Minibinder replacements against an archaeal leucine-rich repeat protein

The target was a leucine-rich repeat domain-containing protein from Archaea.

Target sequence: MSNYINYISLPENIGEMEGLCKLFMQNNQLESFPDSISQLRSLRAIGLQNNRLREFPECIQHLNLTYANLSGNPIKKYPNKLE

Starting binder: LSYEVLKRIKRGNVFAIILRMSDGYIIVKAWKKGTNQTAIAEPPASKITFKKTEELAEIFLDVLEAQ

Modelled complex:
């Protein structure tokens, strides 16, 4: 008997998508966000609304985002400043 | 704005499409039938290979199937 194994995060190899400028994953059940996202130096817009993130994804603070939406997530602690 | 479909993928109830847009962008979109779950990425065509867009689509499908 096999069990279904849930993907609750994007895989780490998402960081290999170097030209990616917009990423929208709203209305999913993501519980975490991989640190490799910090490698996406071209990323300007990220939409993660209505997921299950419990922690602020610190990896996005070093990007030059013009749009970031984390609404509808159970994030327990937000950083004091966003860049 | 016009587009060309580069690839469609169907895996059970999850789907992906890769489009080349006339403005020089690629759209990689995936969705799960019967839900509001989607995943969308818009890399410039000049900055991504087709193989990478296929890998990105497979990542999206894997995530959607797991949910």
């Amino acid at each position: 008997m096999s069990n279904y194994i849930n993907y609750i995060s994007l895989p780490e190899n998402i960081g290999e998508m170097e030209g990616l400028c917009k990423l929208f994953m709203q209305n999913n059940q993501l519980e975490s966000f991989p640190d490799s996202i910090s490698q996406l130096r071209s990323l300007r817009a990220i939409g993660l609304q209505n997921n299950r993130l419990r922690e602020f994804p610190e990896c996005i603070q070093h990007l030059n985002l013009t749009y970031a939406n984390l609404s509808g997530n159970p994030i327990k602690k937000y950083p004091n400043k966003l860049e | 704005l016009s587009y060309e479909v580069l690839k469609r993928i169907k895996r059970g109830n999850v789907f992906a499409i890769i489009l080349r847009m006339s403005d020089g962008y690629i759209i990689v979109k995936a969705w799960k039938k019967g839900t509001n779950q989607t995943a969308i990425a818009e890399p410039p065509a000049s900055k991504i290979t087709f193989k990478k867009t296929e890998e990105l689509a497979e990542i999206f499908l894997d995530v959607l199937e797991a949910q």

All structures and binding outcomes described here were predicted by computation, not measured.

1. In the A39V candidate, the predicted interaction with the target was weakened. On the binder's fourth strand, valine lay against target M25 as alanine had, but binder F60 lost its contact with M25, possibly through crowding. The starting design remained the baseline.

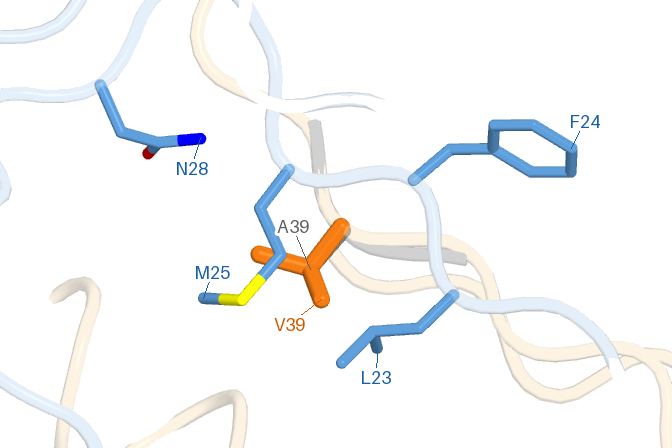
A39V beside target L23, F24, M25 and N28, with the old side chain gray, the new one orange and target residues blue. Here and below, any dashes link polar atoms that lie close in one sampled model; the text counts only contacts that most of the models share.

2. Given A39E, E55D, V63E and E65L, the candidate was expected to fall far short of the baseline in binding. It could not be placed reliably on the target. Binder A39 and V63 had touched target M25 and L10, so charge facing these hydrophobic residues was a plausible, untested cause.

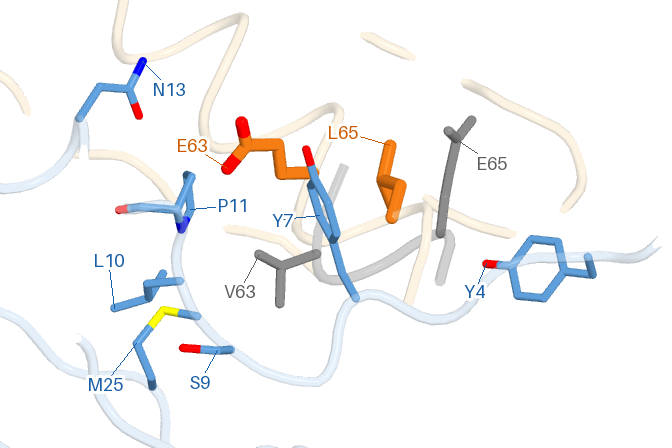
V63E and E65L, overlaid on the earlier design's pose, with target Y4, Y7, S9, L10, P11, N13 and M25.

3. With Q37H, binding was expected to be essentially unaltered. This loop residue exchanged a hydrogen bond to target N28 for one to the target N27 backbone and rested against N28, apparently an even trade. The baseline stood.

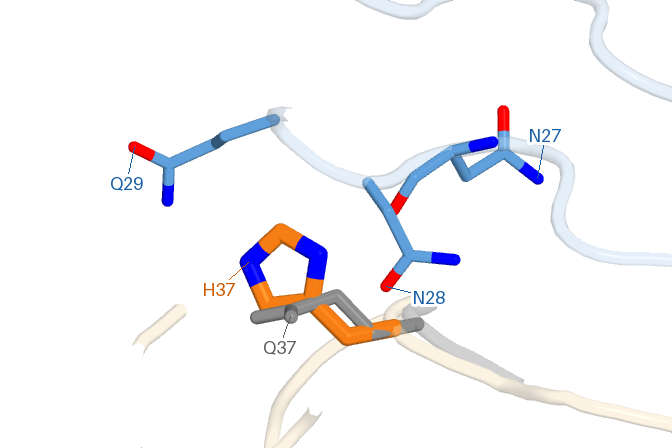
Q37H with target N27, N28 and Q29.

4. The candidate with Q37N, E42L, E65D and Q67E was flagged as probably binding far more loosely than the baseline. No dependable bound arrangement emerged. Leucine could not keep binder E42's salt bridge to target K22, and binder Q37 and Q67 had both supplied hydrogen bonds, but no single replacement could be blamed.

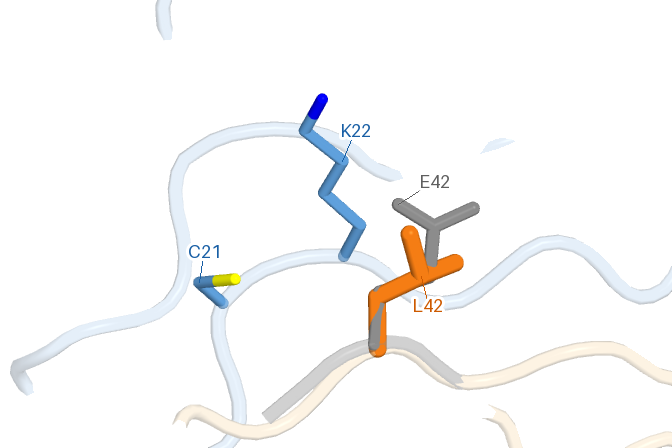
E42L with target C21 and K22.

5. K33R was predicted to make the binder more potent at binding than the baseline. Neither lysine nor arginine in this loop touched the target consistently, so the contacts did not explain the gain. The replacement was carried forward.

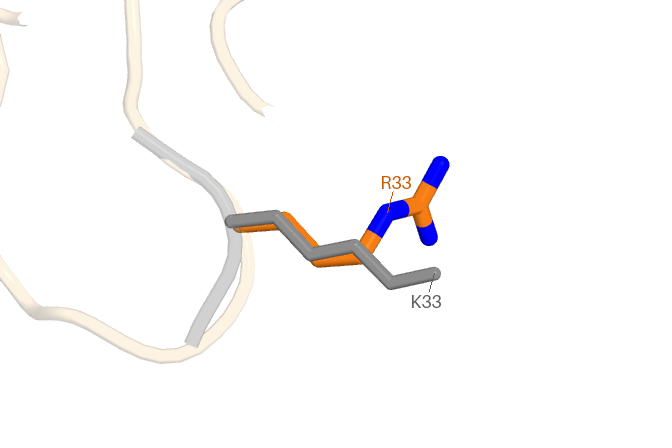
K33R, with no target residue near enough to draw.

6. Under P43I, computed affinity went up sharply. Proline on the fourth strand had touched target L20; isoleucine also reached G19. Binder E42 gained a backbone hydrogen bond with target C21, and binder T38 met target F24, although binder A41 eased off L20. Removing proline's backbone constraint may have improved strand pairing. This candidate became the baseline.

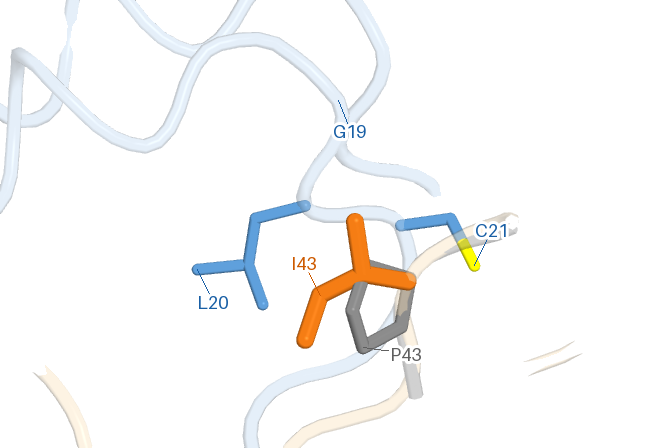
P43I with target G19, L20 and C21.

7. In the I40K candidate, the modelled strength of the interaction was preserved. Lysine gave up side-chain contact with target F24 but kept the backbone hydrogen bond to it, suggesting that the backbone mattered most at this strand position. The baseline retained I40.

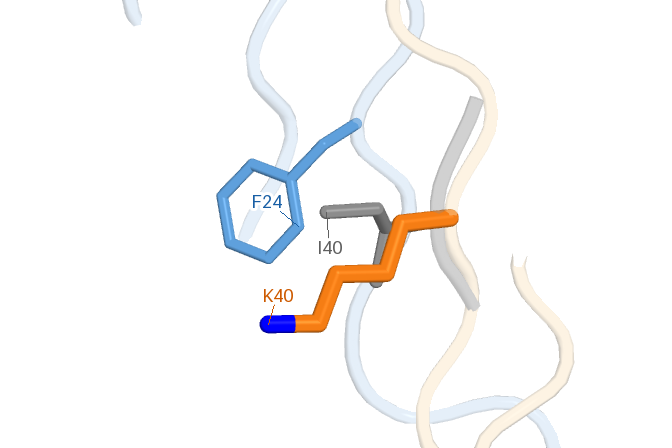
I40K with target F24.

8. Given A41V, P44H, E55M and L64M, the candidate was expected to fall short of the baseline in binding. Binder V41 settled against target L20 and L23, H44 paired with the target G19 backbone, and M55 met target M17. However, binder T38 and I40 stopped packing against target F24, and binder K52 lost its salt bridge to target E16. These losses may have outweighed the gains.

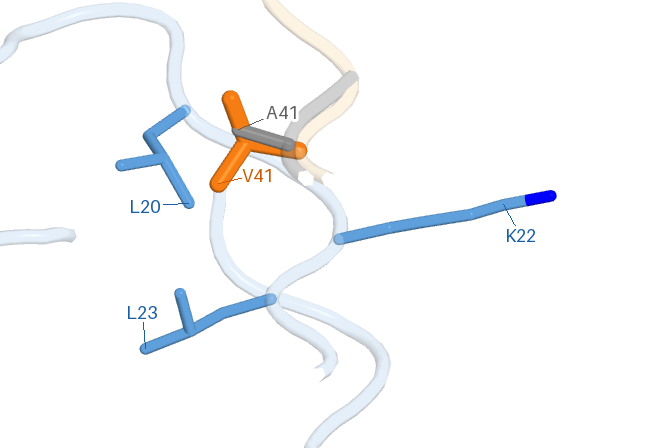
A41V with target L20, K22 and L23.

9. With L56F, binding was expected to be diminished. Leucine on the binder's helix had touched target M17, and phenylalanine added I14 and L20, while binder T38 lost contact with target F24. The larger ring may have shifted the fit elsewhere. The baseline kept L56.

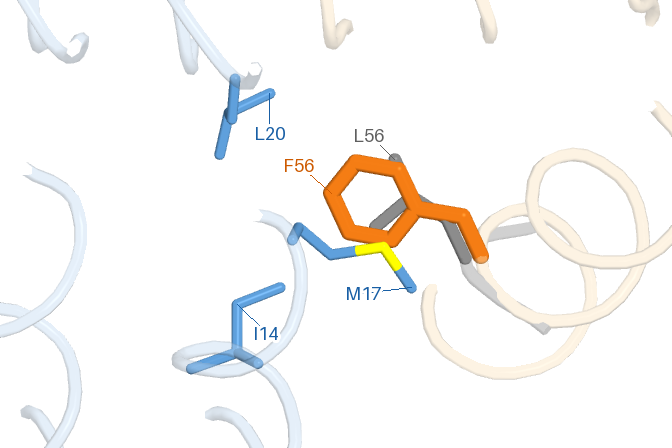
L56F with target I14, M17 and L20.

10. A66Y was flagged as probably indistinguishable from the baseline in predicted binding. Both side chains lay against target Y7 from the end of the helix, and the ring found no new partner. It was not adopted.

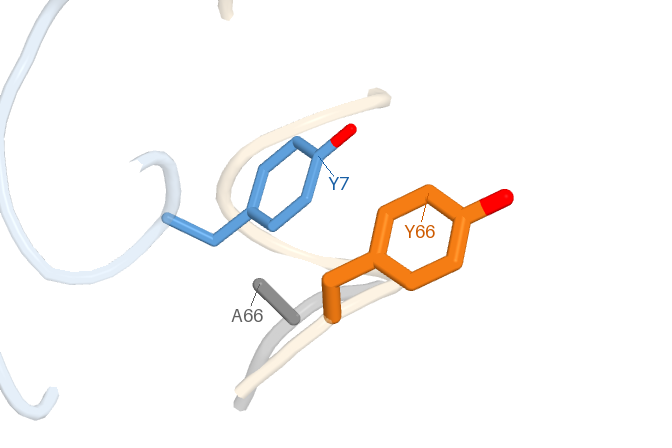
A66Y with target Y7.

11. A39V, E42R, P44E and V63F together were predicted to make the binder more potent at binding. Where binder V63 had only grazed the target, F63 nestled among target I8, L10, M25, N28 and L30. Binder E44 gained hydrogen bonds to the target's G19 backbone and S42. Binder R42 kept its backbone pairing but faced target K22 with a like charge in place of a salt bridge, and V39 drew back from target M25. Fuller packing and longer strand pairing may have covered those costs. All four replacements entered the baseline.

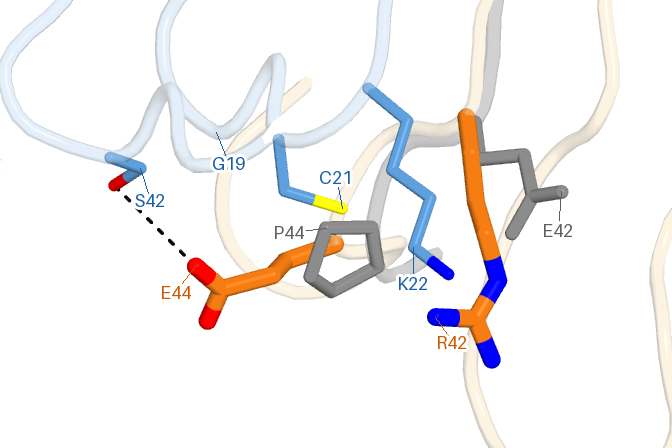
E42R and P44E with target G19, C21, K22 and S42.

12. Under Q67S, computed affinity held steady. The terminal serine lost glutamine's hydrogen bond to target N28 but still touched target I8 and Q29 and bonded to Q29, which apparently sufficed. The baseline was unchanged.

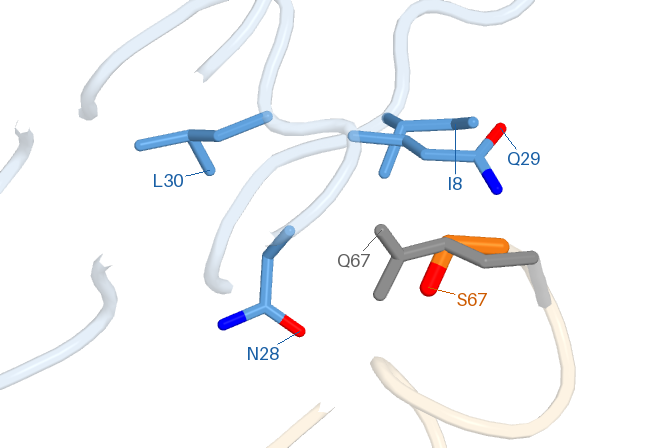
Q67S with target I8, N28, Q29 and L30.

13. In the I40T candidate, predicted binding was preserved. Threonine kept the backbone hydrogen bond with target F24, again suggesting that this side chain mattered little. The replacement was not kept.

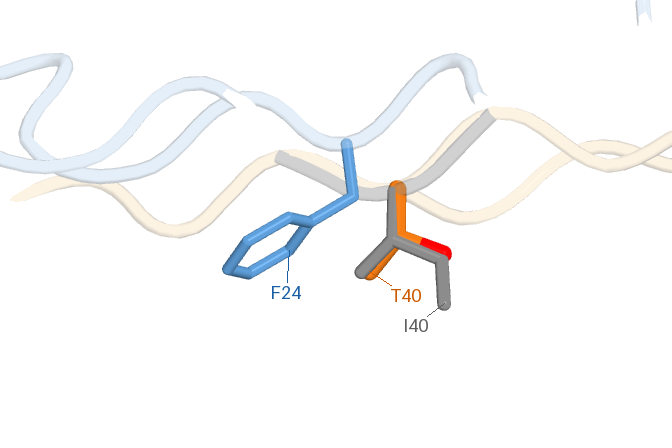
I40T with target F24.

14. Given Q37L, I40V, E55D and F63L, the candidate was expected to roughly equal the baseline in binding. Binder L63 touched target I8, S9 and L30, a smaller patch than phenylalanine had covered, while binder V39 regained target M25, perhaps compensating. Binder L37 leaned on target N28 without the former hydrogen bond. The baseline stood.

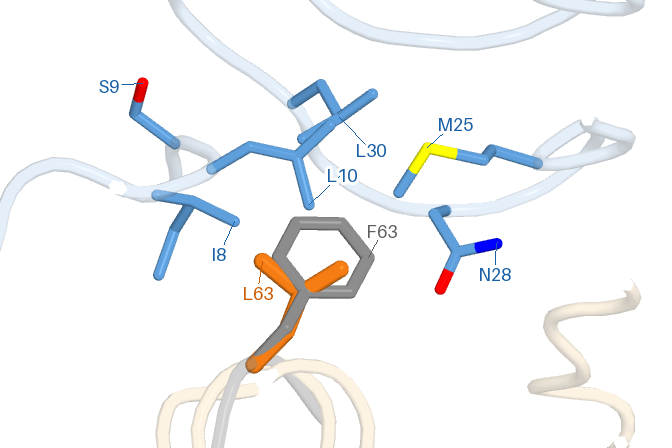
F63L with target I8, S9, L10, M25, N28 and L30.

15. With I43T, L56F, F60Y and L64N, binding was expected to be greatly diminished. Binder T43 hydrogen-bonded to the target backbone from E18 to L20, but position 60 moved from target L23 to I8, and binder Q37 lost its bond to target N28. The helix may have been displaced. Only L56F had been tried alone, also unfavorably.

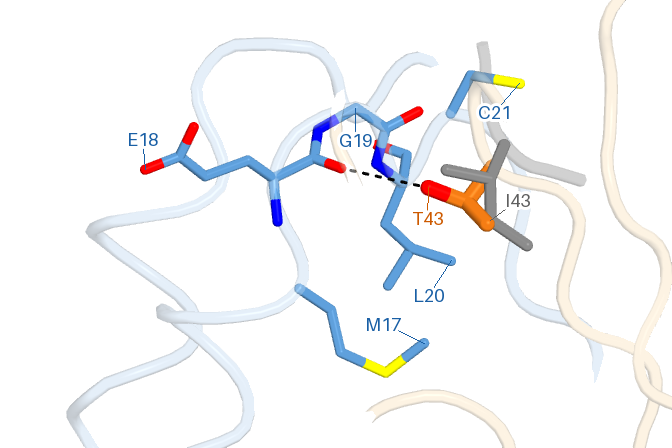
I43T with target M17, E18, G19, L20 and C21.

16. The candidate with I40V, R42N, L56E and F63Y was flagged as probably far looser than the baseline in modelled binding. Strand pairing survived, and binder Y63 bonded to the backbone of target Q29 and L30, but it left I8 and L10. Binder E56 set a charge against target M17, while binder K52 lost target E16 and M17. Polar groups likely suited this hydrophobic surface poorly.

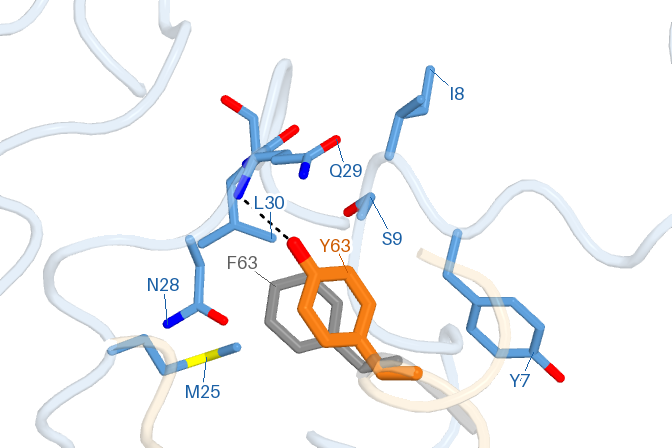
F63Y with target Y7, I8, S9, M25, N28, Q29 and L30.

17. Under E44D, predicted affinity held steady. The shorter acid lost the hydrogen bond to target S42 but kept its backbone pairing with target G19 and now rested against it, so the S42 bond appeared dispensable. The baseline retained E44.

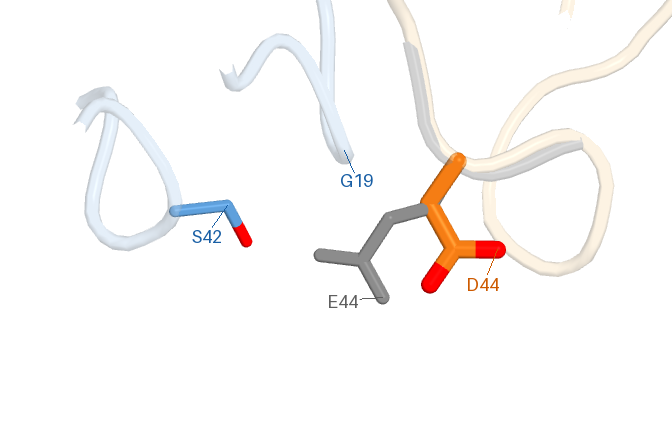
E44D with target G19 and S42.

18. Q37L, T38H, A41Y and K47N were predicted to make the binder far less potent at binding. Binder L37 lost the hydrogen bond to target N28, and N47 gave up lysine's contacts with target G19 and S42. Binder H38 kept its backbone bond, while Y41 brought a bulky ring against target L20. Candidate 14 had tolerated Q37L, which pointed toward the other replacements without singling one out.

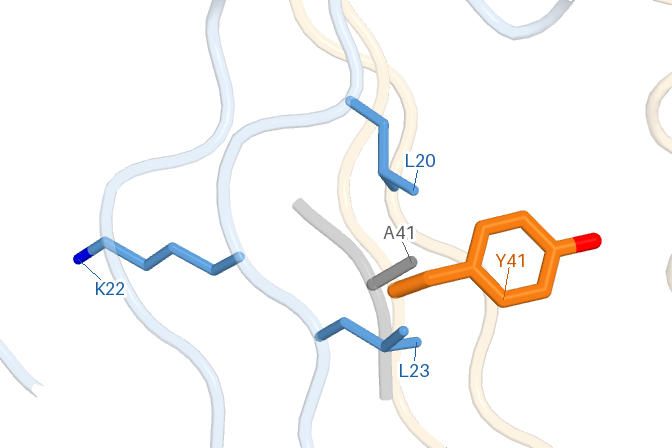
A41Y with target L20, K22 and L23.

The best design was candidate 11, carrying K33R, A39V, E42R, P43I, P44E and V63F. It was predicted to bind far better than the starting design, with a confidently modelled interface.

Final binder: LSYEVLKRIKRGNVFAIILRMSDGYIIVKAWKRGTNQTVIARIEASKITFKKTEELAEIFLDFLEAQ

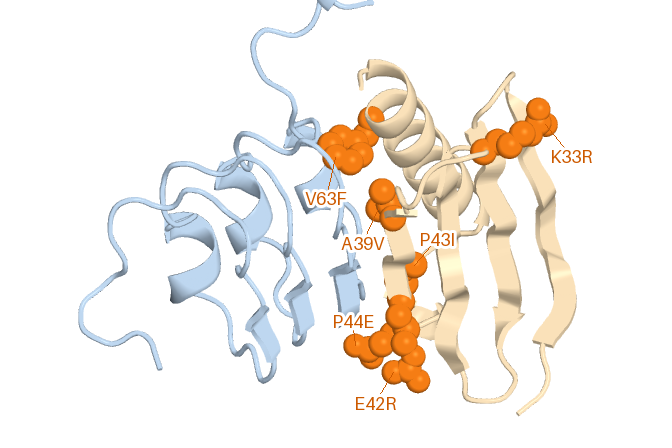
The final complex, with the target pale blue, the binder pale orange and side chains that differ from the start as orange spheres.

The predictions favored a binder strand whose positions 38, 40, 42 and 44 made backbone hydrogen bonds to target N28, F24, K22, C21 and G19. Isoleucine in place of proline at binder position 43, against target L20, gave the clearest single gain. Position 40 accepted varied side chains and 44 either acid, while arginine at 33 helped for no evident reason.

On the binder's helix, the predictions favored hydrophobic side chains: L56 against target M17, I59 against target P11, F60 against target L23, and phenylalanine or leucine at 63 against target I8 and L30. Binder K47 and K52 added polar contacts with target S42 and E16. L56F and A39V were each unfavorable alone, although V39 remained in the final combination. Charged or polar groups at 56 and 63 and larger residues at 41 also looked best avoided, on the weaker evidence of combined replacements.